# Shaping an antibody Fv against lysozyme

A tryptophan on a loop marks this site on lysozyme from Enterobacteriaceae, beside a helix bearing both hydrophobic and charged side chains.

Target sequence: MFRRAIIDPLIKASIPNSERAALYSFAYNVGTGAFARSTLLKKLNAGDQAGACNELKRWTYAGGKQWKGLITRREIEREVCTWGLK

Starting antibody Fv: VH: QVQLVQSGAEVKKPGSSVKVSCKASGYSFLFLLISWVRQAPGQGLEYLGYIIPLIGKINYNEKFKGRVTITADKSTSTAYMELSSLRSEDTAVYYCARGDPLPPGGTSLDVWGQGTMVTVSS VL: DVVMTQSPLSLPVTLGQPASISCRSSQSLLDYNGDILLNWFQQRPGQSPRRLIYKASNRDSGVPDRFSGSGSGTDFTLKISRVEAEDVGVYYCMQDLWEPYTFGQGTKLEIK

Computed backbone of the complex, before any changes:
Amino acid sequence: MFRRAIIDPLIKASIPNSERAALYSFAYNVGTGAFARSTLLKKLNAGDQAGACNELKRWTYAGGKQWKGLITRREIEREVCTWGLK
Amino acid sequence: QVQLVQSGAEVKKPGSSVKVSCKASGYSFLFLLISWVRQAPGQGLEYLGYIIPLIGKINYNEKFKGRVTITADKSTSTAYMELSSLRSEDTAVYYCARGDPLPPGGTSLDVWGQGTMVTVSS
Amino acid sequence: DVVMTQSPLSLPVTLGQPASISCRSSQSLLDYNGDILLNWFQQRPGQSPRRLIYKASNRDSGVPDRFSGSGSGTDFTLKISRVEAEDVGVYYCMQDLWEPYTFGQGTKLEIK
């Protein structure tokens, strides 16, 4: 399922390709609705890129349970998200 | 287009160690999940563990706890598996295989190395 | 550890006939996304294993459409609609939801 057309209009900041790729991965995983309402997106559009990337670590639960696969996925996404900031 | 090329066959004595290399060709090494799997002669497949080089995450099968060490060298795009305190029952073909840890749910072991025969004998 | 149990362990088939291999897991393989993290591998004599099916029912690129996978959270089936000579080998199911990842015992498919 291709979601760039839904995600790109929500991103108001000019961001590096690596950060954009991390956000696509996140939005694909949690759904475009959850992404649109996220504190991550609010921080990103307010210019707080580091804070936005750090929000990824909060997204490790589904169905009331923390999943090792989600922890790992968020670690990868956060590393890629912060690539342009390092 | 991704290829995994493993180091050559080894003959080892009991009690020694072996270190098998797995070199990834292609630009995506950091984003791989590199798994190690072995197969004793005439036997099935046995999972040893994995590494995700980008974040340095390593997982070991507890059956091999304390004997297996998995590492990666990002600069050479090479993963390693070292097995210590070798026994005759460790005689097997050792494979590396890759997956992509990012798709919804894992996609493990879609490309395999050619295998490395490790023979443990007196 | 999640135990993966295959049946049969030995499967002699006549060329051109269908074949079916069963795999059962000791725990559900359904993840939070609704994906079923069950894979099927083929190992031809003298070769490295090759993935045929991922996420229970998705064929990998280059895998003939005579191979199909199906199943629920704990019961899975690999089917070959018409067995060909090149299908000889050992077939393994494998789960990649619960660490450590685990394989079934293998099913040796032979032409009789």

All structures and effects on binding here are a prediction model's presumably reasonable guesses, not measurements. H: and L: mark the binder's heavy and light chains, each numbered sequentially, and target residues have no prefix.

At the start, the light chain gathers around that tryptophan, Trp67, while the heavy chain covers the helix from Thr72 to Trp83. Each design is compared with its parent, the best design so far.

## H:L54N

Does H:L54N leave the target bound more firmly than the parent does? No, less firmly, the model predicts. In CDR-H2, H:Leu54 rests against Ile76, Glu79 and Trp83. Asparagine only grazes the helix, and two other contacts disappear: H:Phe31 with Trp83 and L:Tyr32 with Ala62. A polar amide probably suits this greasy patch poorly.

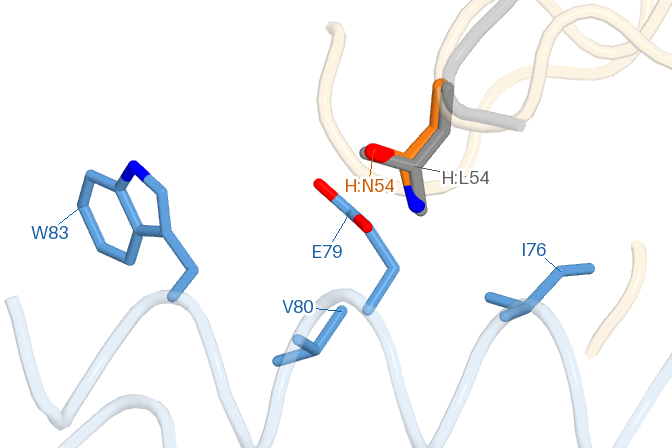
H:L54N, with the old side chain gray, the new one orange, and target residues Ile76, Glu79, Val80 and Trp83 blue. These views use one predicted model apiece and draw its polar contacts as dashes; a bond that most other predictions lack is treated as absent in the text.

## L:D31N

Is L:D31N bad news for binding? No, good news: predicted binding rises, and this becomes the parent. Either residue at this CDR-L1 position merely brushes Trp67. Elsewhere, L:Glu99 gains a salt bridge to Lys68, while H:Ile52 eases off Ile76. Removing a negative charge may favor that bridge indirectly.

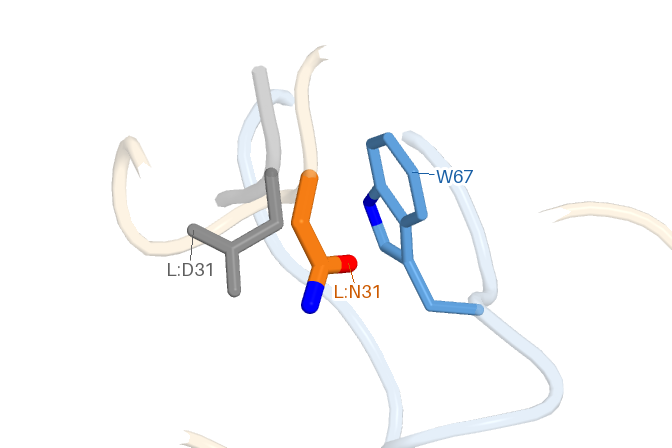
L:D31N beside the target's Trp67.

## H:F31M/H:I52M/H:I55N/L:W98F

If H:F31M/H:I52M/H:I55N/L:W98F were made, would binding suffer? Yes, predicted binding falls sharply. In the parent, H:Phe31 lies against Val80 and Trp83, H:Ile55 against Glu75, Ile76 and Glu79, and L:Trp98 against Lys65, while H:Ile52 skims the helix. The model cannot place the variant reliably, so lost hydrophobic contact is only a plausible cause.

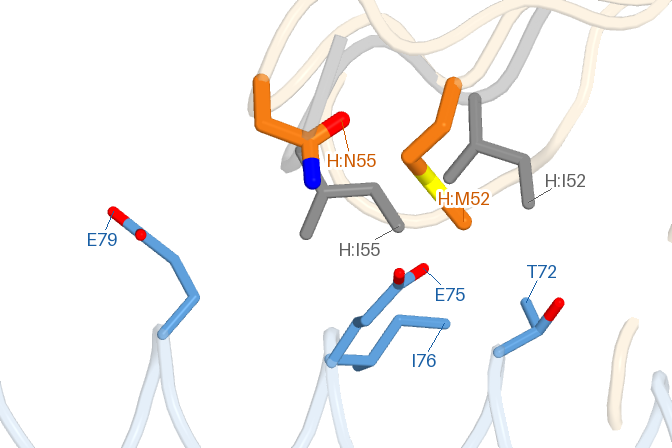
H:I55N/H:I52M laid onto the parent's pose, with Thr72, Glu75, Ile76 and Glu79.

## H:L54V/L:L29I

Would you expect a firmer hold from H:L54V/L:L29I? Yes, the computed hold is firmer, and both substitutions are carried forward. Valine keeps leucine's contacts with Ile76 and Trp83 but gives up Glu79, and H:Phe31 and H:Ile52 now settle against Ile76. The smaller side chain may let its neighbors close in. L:29 has no lasting target contact before or after, though it could still contribute.

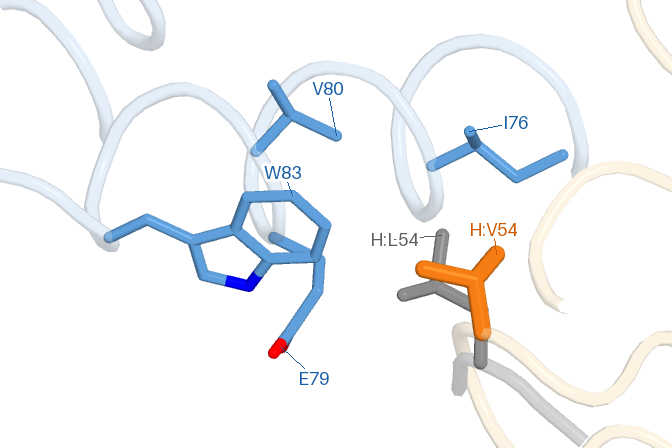
H:L54V among Ile76, Glu79, Val80 and Trp83.

## H:F31M/H:P104T/L:N31H/L:Y32T

Frankly, does H:F31M/H:P104T/L:N31H/L:Y32T spell trouble? Yes, modelled binding suffers badly. The parent's H:Pro104 and L:Asn31 touch the target only lightly, but H:Phe31 covers Ile76, Val80 and Trp83, and L:Tyr32 hydrogen-bonds to Asn29 while nestling against Ala62, Trp67 and Leu70. Losing both rings may loosen both ends of the interface, although there is no dependable pose to inspect.

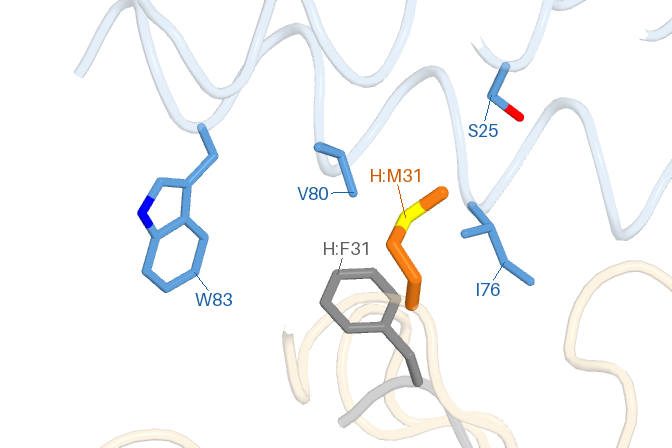
H:F31M with Ser25, Ile76, Val80 and Trp83.

## L:L30I/L:Y32I/L:L97F/L:W98L

Suppose we make L:L30I/L:Y32I/L:L97F/L:W98L: would binding suffer? Yes, severely, by the prediction. All four parent residues touch Trp67, L:Tyr32 and L:Leu97 closely, yet no replacement keeps a steady target contact. The binder shifts, taking H:Phe31 and H:Val54 off Trp83 and breaking the hydrogen bond from H:Lys57 to Thr72. New contacts, such as H:Phe31 with Ala21, evidently do not compensate. Hydrophobicity alone seems insufficient around Trp67.

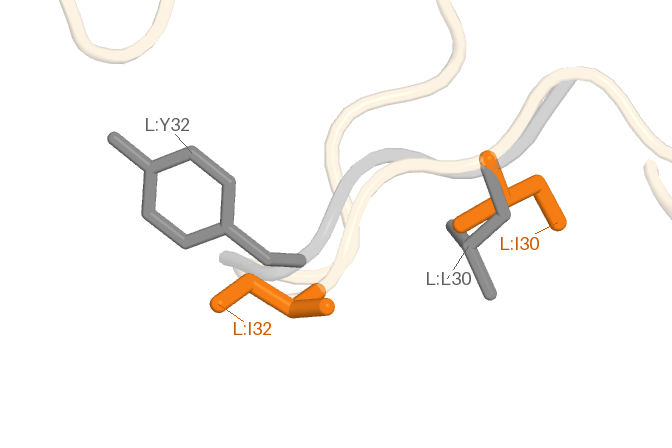
L:Y32I/L:L30I, with the parent laid onto the new pose and no target residue near enough to draw.

## H:F31E/L:Y32F

Is the target held more tightly after H:F31E/L:Y32F? No, far less tightly in the model. Glutamate in CDR-H1 abandons the contacts with Ile76, Val80 and Trp83, as a charge facing nonpolar surface might. L:Phe32 keeps tyrosine's packing but lacks the hydroxyl that bonds to Asn29, and L:Leu97 slips off Trp67. Either substitution could be responsible, or both.

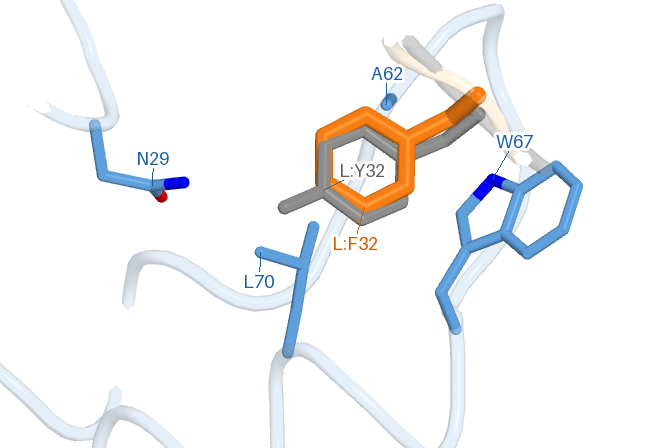
L:Y32F with Asn29, Ala62, Trp67 and Leu70.

## H:P101L/L:Y32F

Is H:P101L/L:Y32F bad news? Yes, predicted binding drops steeply. In the parent, H:Pro101 sits against Ile76, and its rigid ring may brace CDR-H3. This design removes that ring along with the hydroxyl that reaches Asn29. No trustworthy pose emerges, and the cost of L:Y32F alone remains unknown.

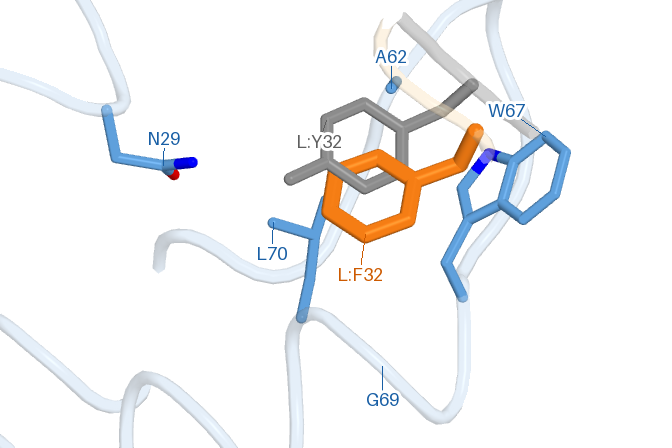
L:Y32F amid Asn29, Ala62, Trp67, Gly69 and Leu70.

## H:V54Y/H:P104Q

Would binding weaken if we made H:V54Y/H:P104Q? Yes, it is expected to weaken greatly. H:Val54 fits against Ile76 and Trp83, whereas H:Pro104 hardly reaches Asn29 and Arg73. Tyrosine may be too bulky for valine's space, but with paired substitutions and an uncertain pose, that is conjecture.

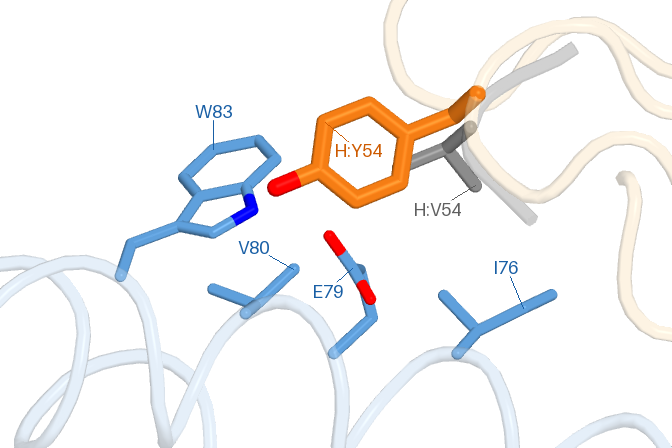
H:V54Y laid onto the parent's pose, with Ile76, Glu79, Val80 and Trp83.

## H:V54L/H:P104D

What do you think: does H:V54L/H:P104D strengthen the grip? No, the predicted grip is weaker. H:Asp104 forms a salt bridge with Arg73, which proline only brushes. However, leucine trades Trp83 for Glu79, and H:Phe31 and H:Ile52 lose their packing against Ile76. This supports the idea that valine leaves its neighbors room, and shows that a new salt bridge guarantees nothing.

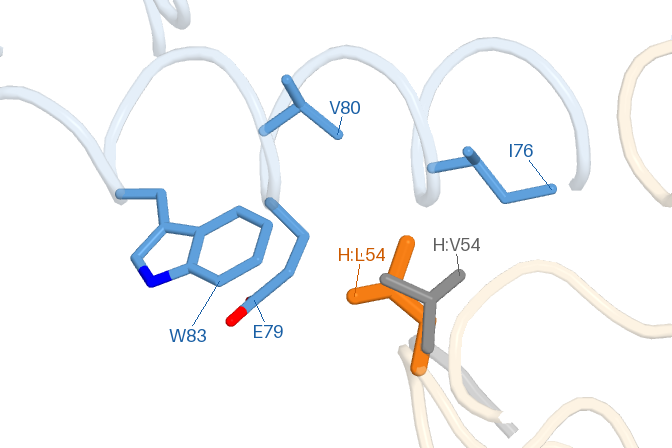
H:V54L beside Ile76, Glu79, Val80 and Trp83.

## L:L30V

Does L:L30V do binding any harm? No, the prediction is about even, so the parent stays. Leucine and valine both just graze Trp67, so there is probably little to lose by shortening this CDR-L1 side chain.

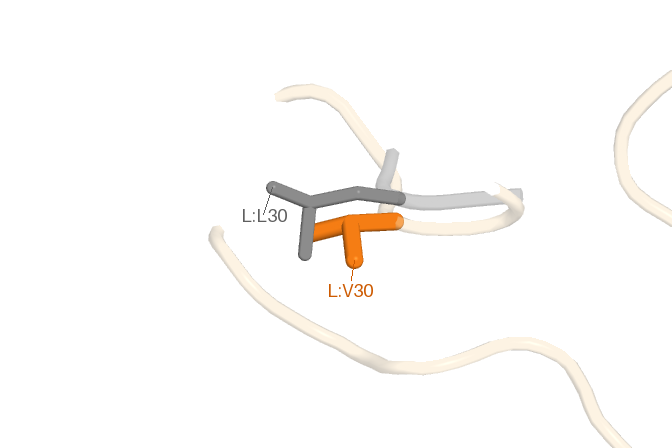
L:L30V, with no target residue close enough to draw.

## H:P103N/H:P104E/L:L30V/L:W98E

If H:P103N/H:P104E/L:L30V/L:W98E were made, would binding suffer? No, it is predicted to improve, and this becomes the parent. H:103 loses a faint contact with Arg73, and L:98 loses equally faint ones with Lys65 and Trp67. H:104 now brushes Gly69 instead of Asn29 and Arg73, while L:30 still grazes Trp67. These contacts do not explain the gain. The glutamates might complement the target's nearby lysines and arginine, but no single substitution can take the credit.

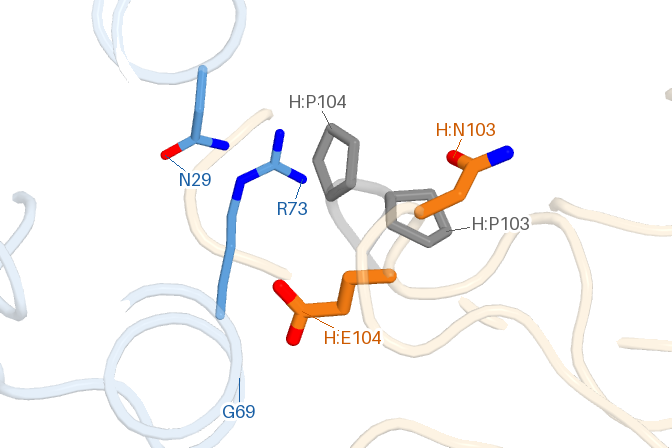
H:P104E/H:P103N with Asn29, Gly69 and Arg73.

## H:V54T

Does H:V54T leave the target bound more firmly? No, less firmly, as computed. Threonine has nearly valine's shape, with a hydroxyl replacing a methyl, yet it leaves Ile76 and Trp83 for Glu79. H:Leu30 picks up Trp83, but H:Phe31 loses Ile76 and the bridge from L:Glu99 to Lys68 breaks. As with asparagine, polarity seems to be the problem.

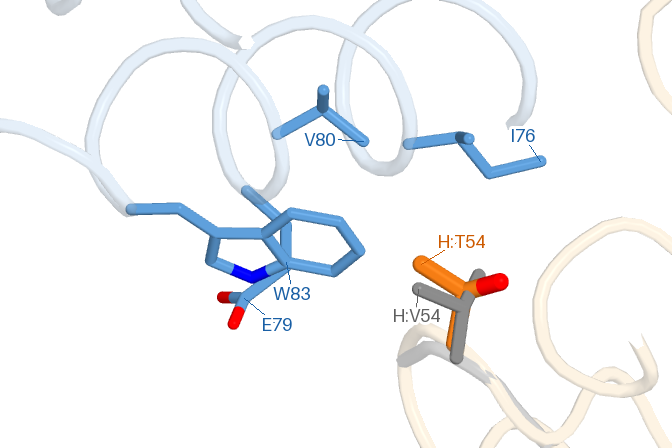
H:V54T with Ile76, Glu79, Val80 and Trp83.

## H:K57T/L:L97V

Plainly put, is H:K57T/L:L97V bad news? Yes, modelled binding suffers. H:Lys57 offers a hydrogen bond to Thr72 and a salt bridge to Glu75, and threonine makes neither. In CDR-L3, valine scarcely reaches Trp67, where leucine sits snugly. Both replacements look too short, though their costs cannot be separated.

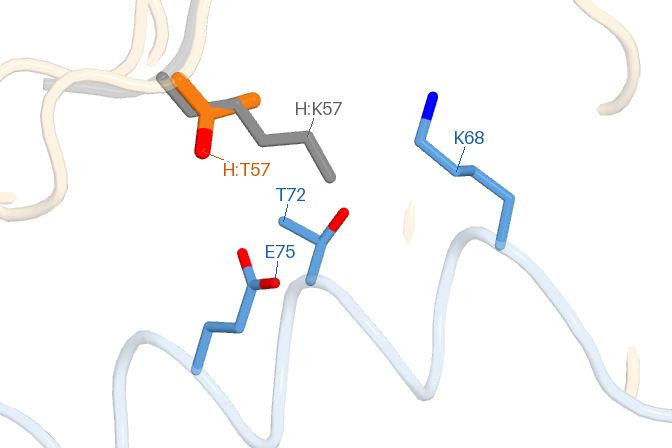
H:K57T near Lys68, Thr72 and Glu75.

## L:V30Y

Would binding suffer with L:V30Y? No, it is predicted to hold roughly steady, and the parent stays. Tyrosine, like valine, makes only glancing contact with Trp67, suggesting a tolerant position on the rim.

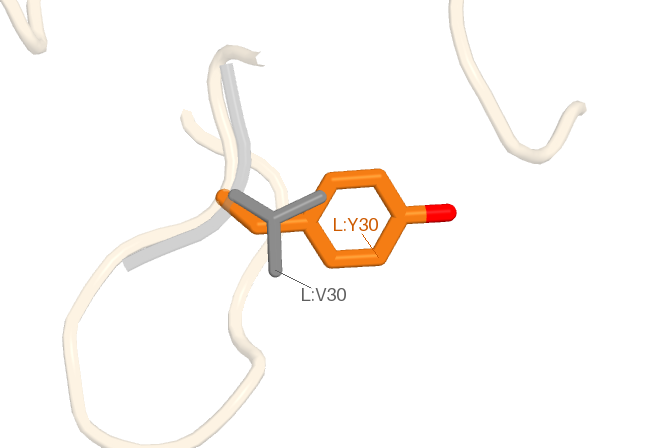
L:V30Y, with no target residue within drawing range.

## What this target wants

The best design carries H:L54V/H:P103N/H:P104E/L:L29I/L:L30V/L:D31N/L:W98E. It is predicted to bind far better than the start, with a confidently modelled interface.

Its sequence: VH: QVQLVQSGAEVKKPGSSVKVSCKASGYSFLFLLISWVRQAPGQGLEYLGYIIPVIGKINYNEKFKGRVTITADKSTSTAYMELSSLRSEDTAVYYCARGDPLNEGGTSLDVWGQGTMVTVSS VL: DVVMTQSPLSLPVTLGQPASISCRSSQSIVNYNGDILLNWFQQRPGQSPRRLIYKASNRDSGVPDRFSGSGSGTDFTLKISRVEAEDVGVYYCMQDLEEPYTFGQGTKLEIK

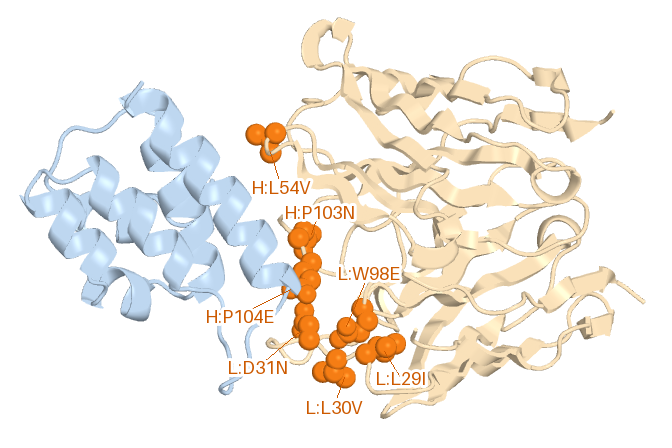
The final complex, with the target pale blue, the binder pale orange and side chains that differ from the start as orange spheres.

Along the helix, the predictions favor a hydrophobic cluster around Ile76: H:Phe31, H:Ile52, H:Val54, H:Ile55, H:Pro101 and H:Leu102, with H:Phe31 and H:Val54 also covering Trp83. The evidence is clearest at H:54, where a small, nonpolar side chain fares best.

Around Trp67, they favor keeping L:Tyr32 and L:Leu97, although neither is ever changed alone. Polar links complete the interface: L:Tyr32 to Asn29, H:Lys57 to Thr72 and Glu75, L:Glu99 to Lys68, and the H:Leu102 backbone to Arg73.

The predictions leave room for variation at L:30 and, in at least one combination, at H:103, H:104 and L:98. They discourage polar or bulky residues at H:54, and combinations that replace H:Phe31 or L:Tyr32, or that shorten H:Lys57 and L:Leu97.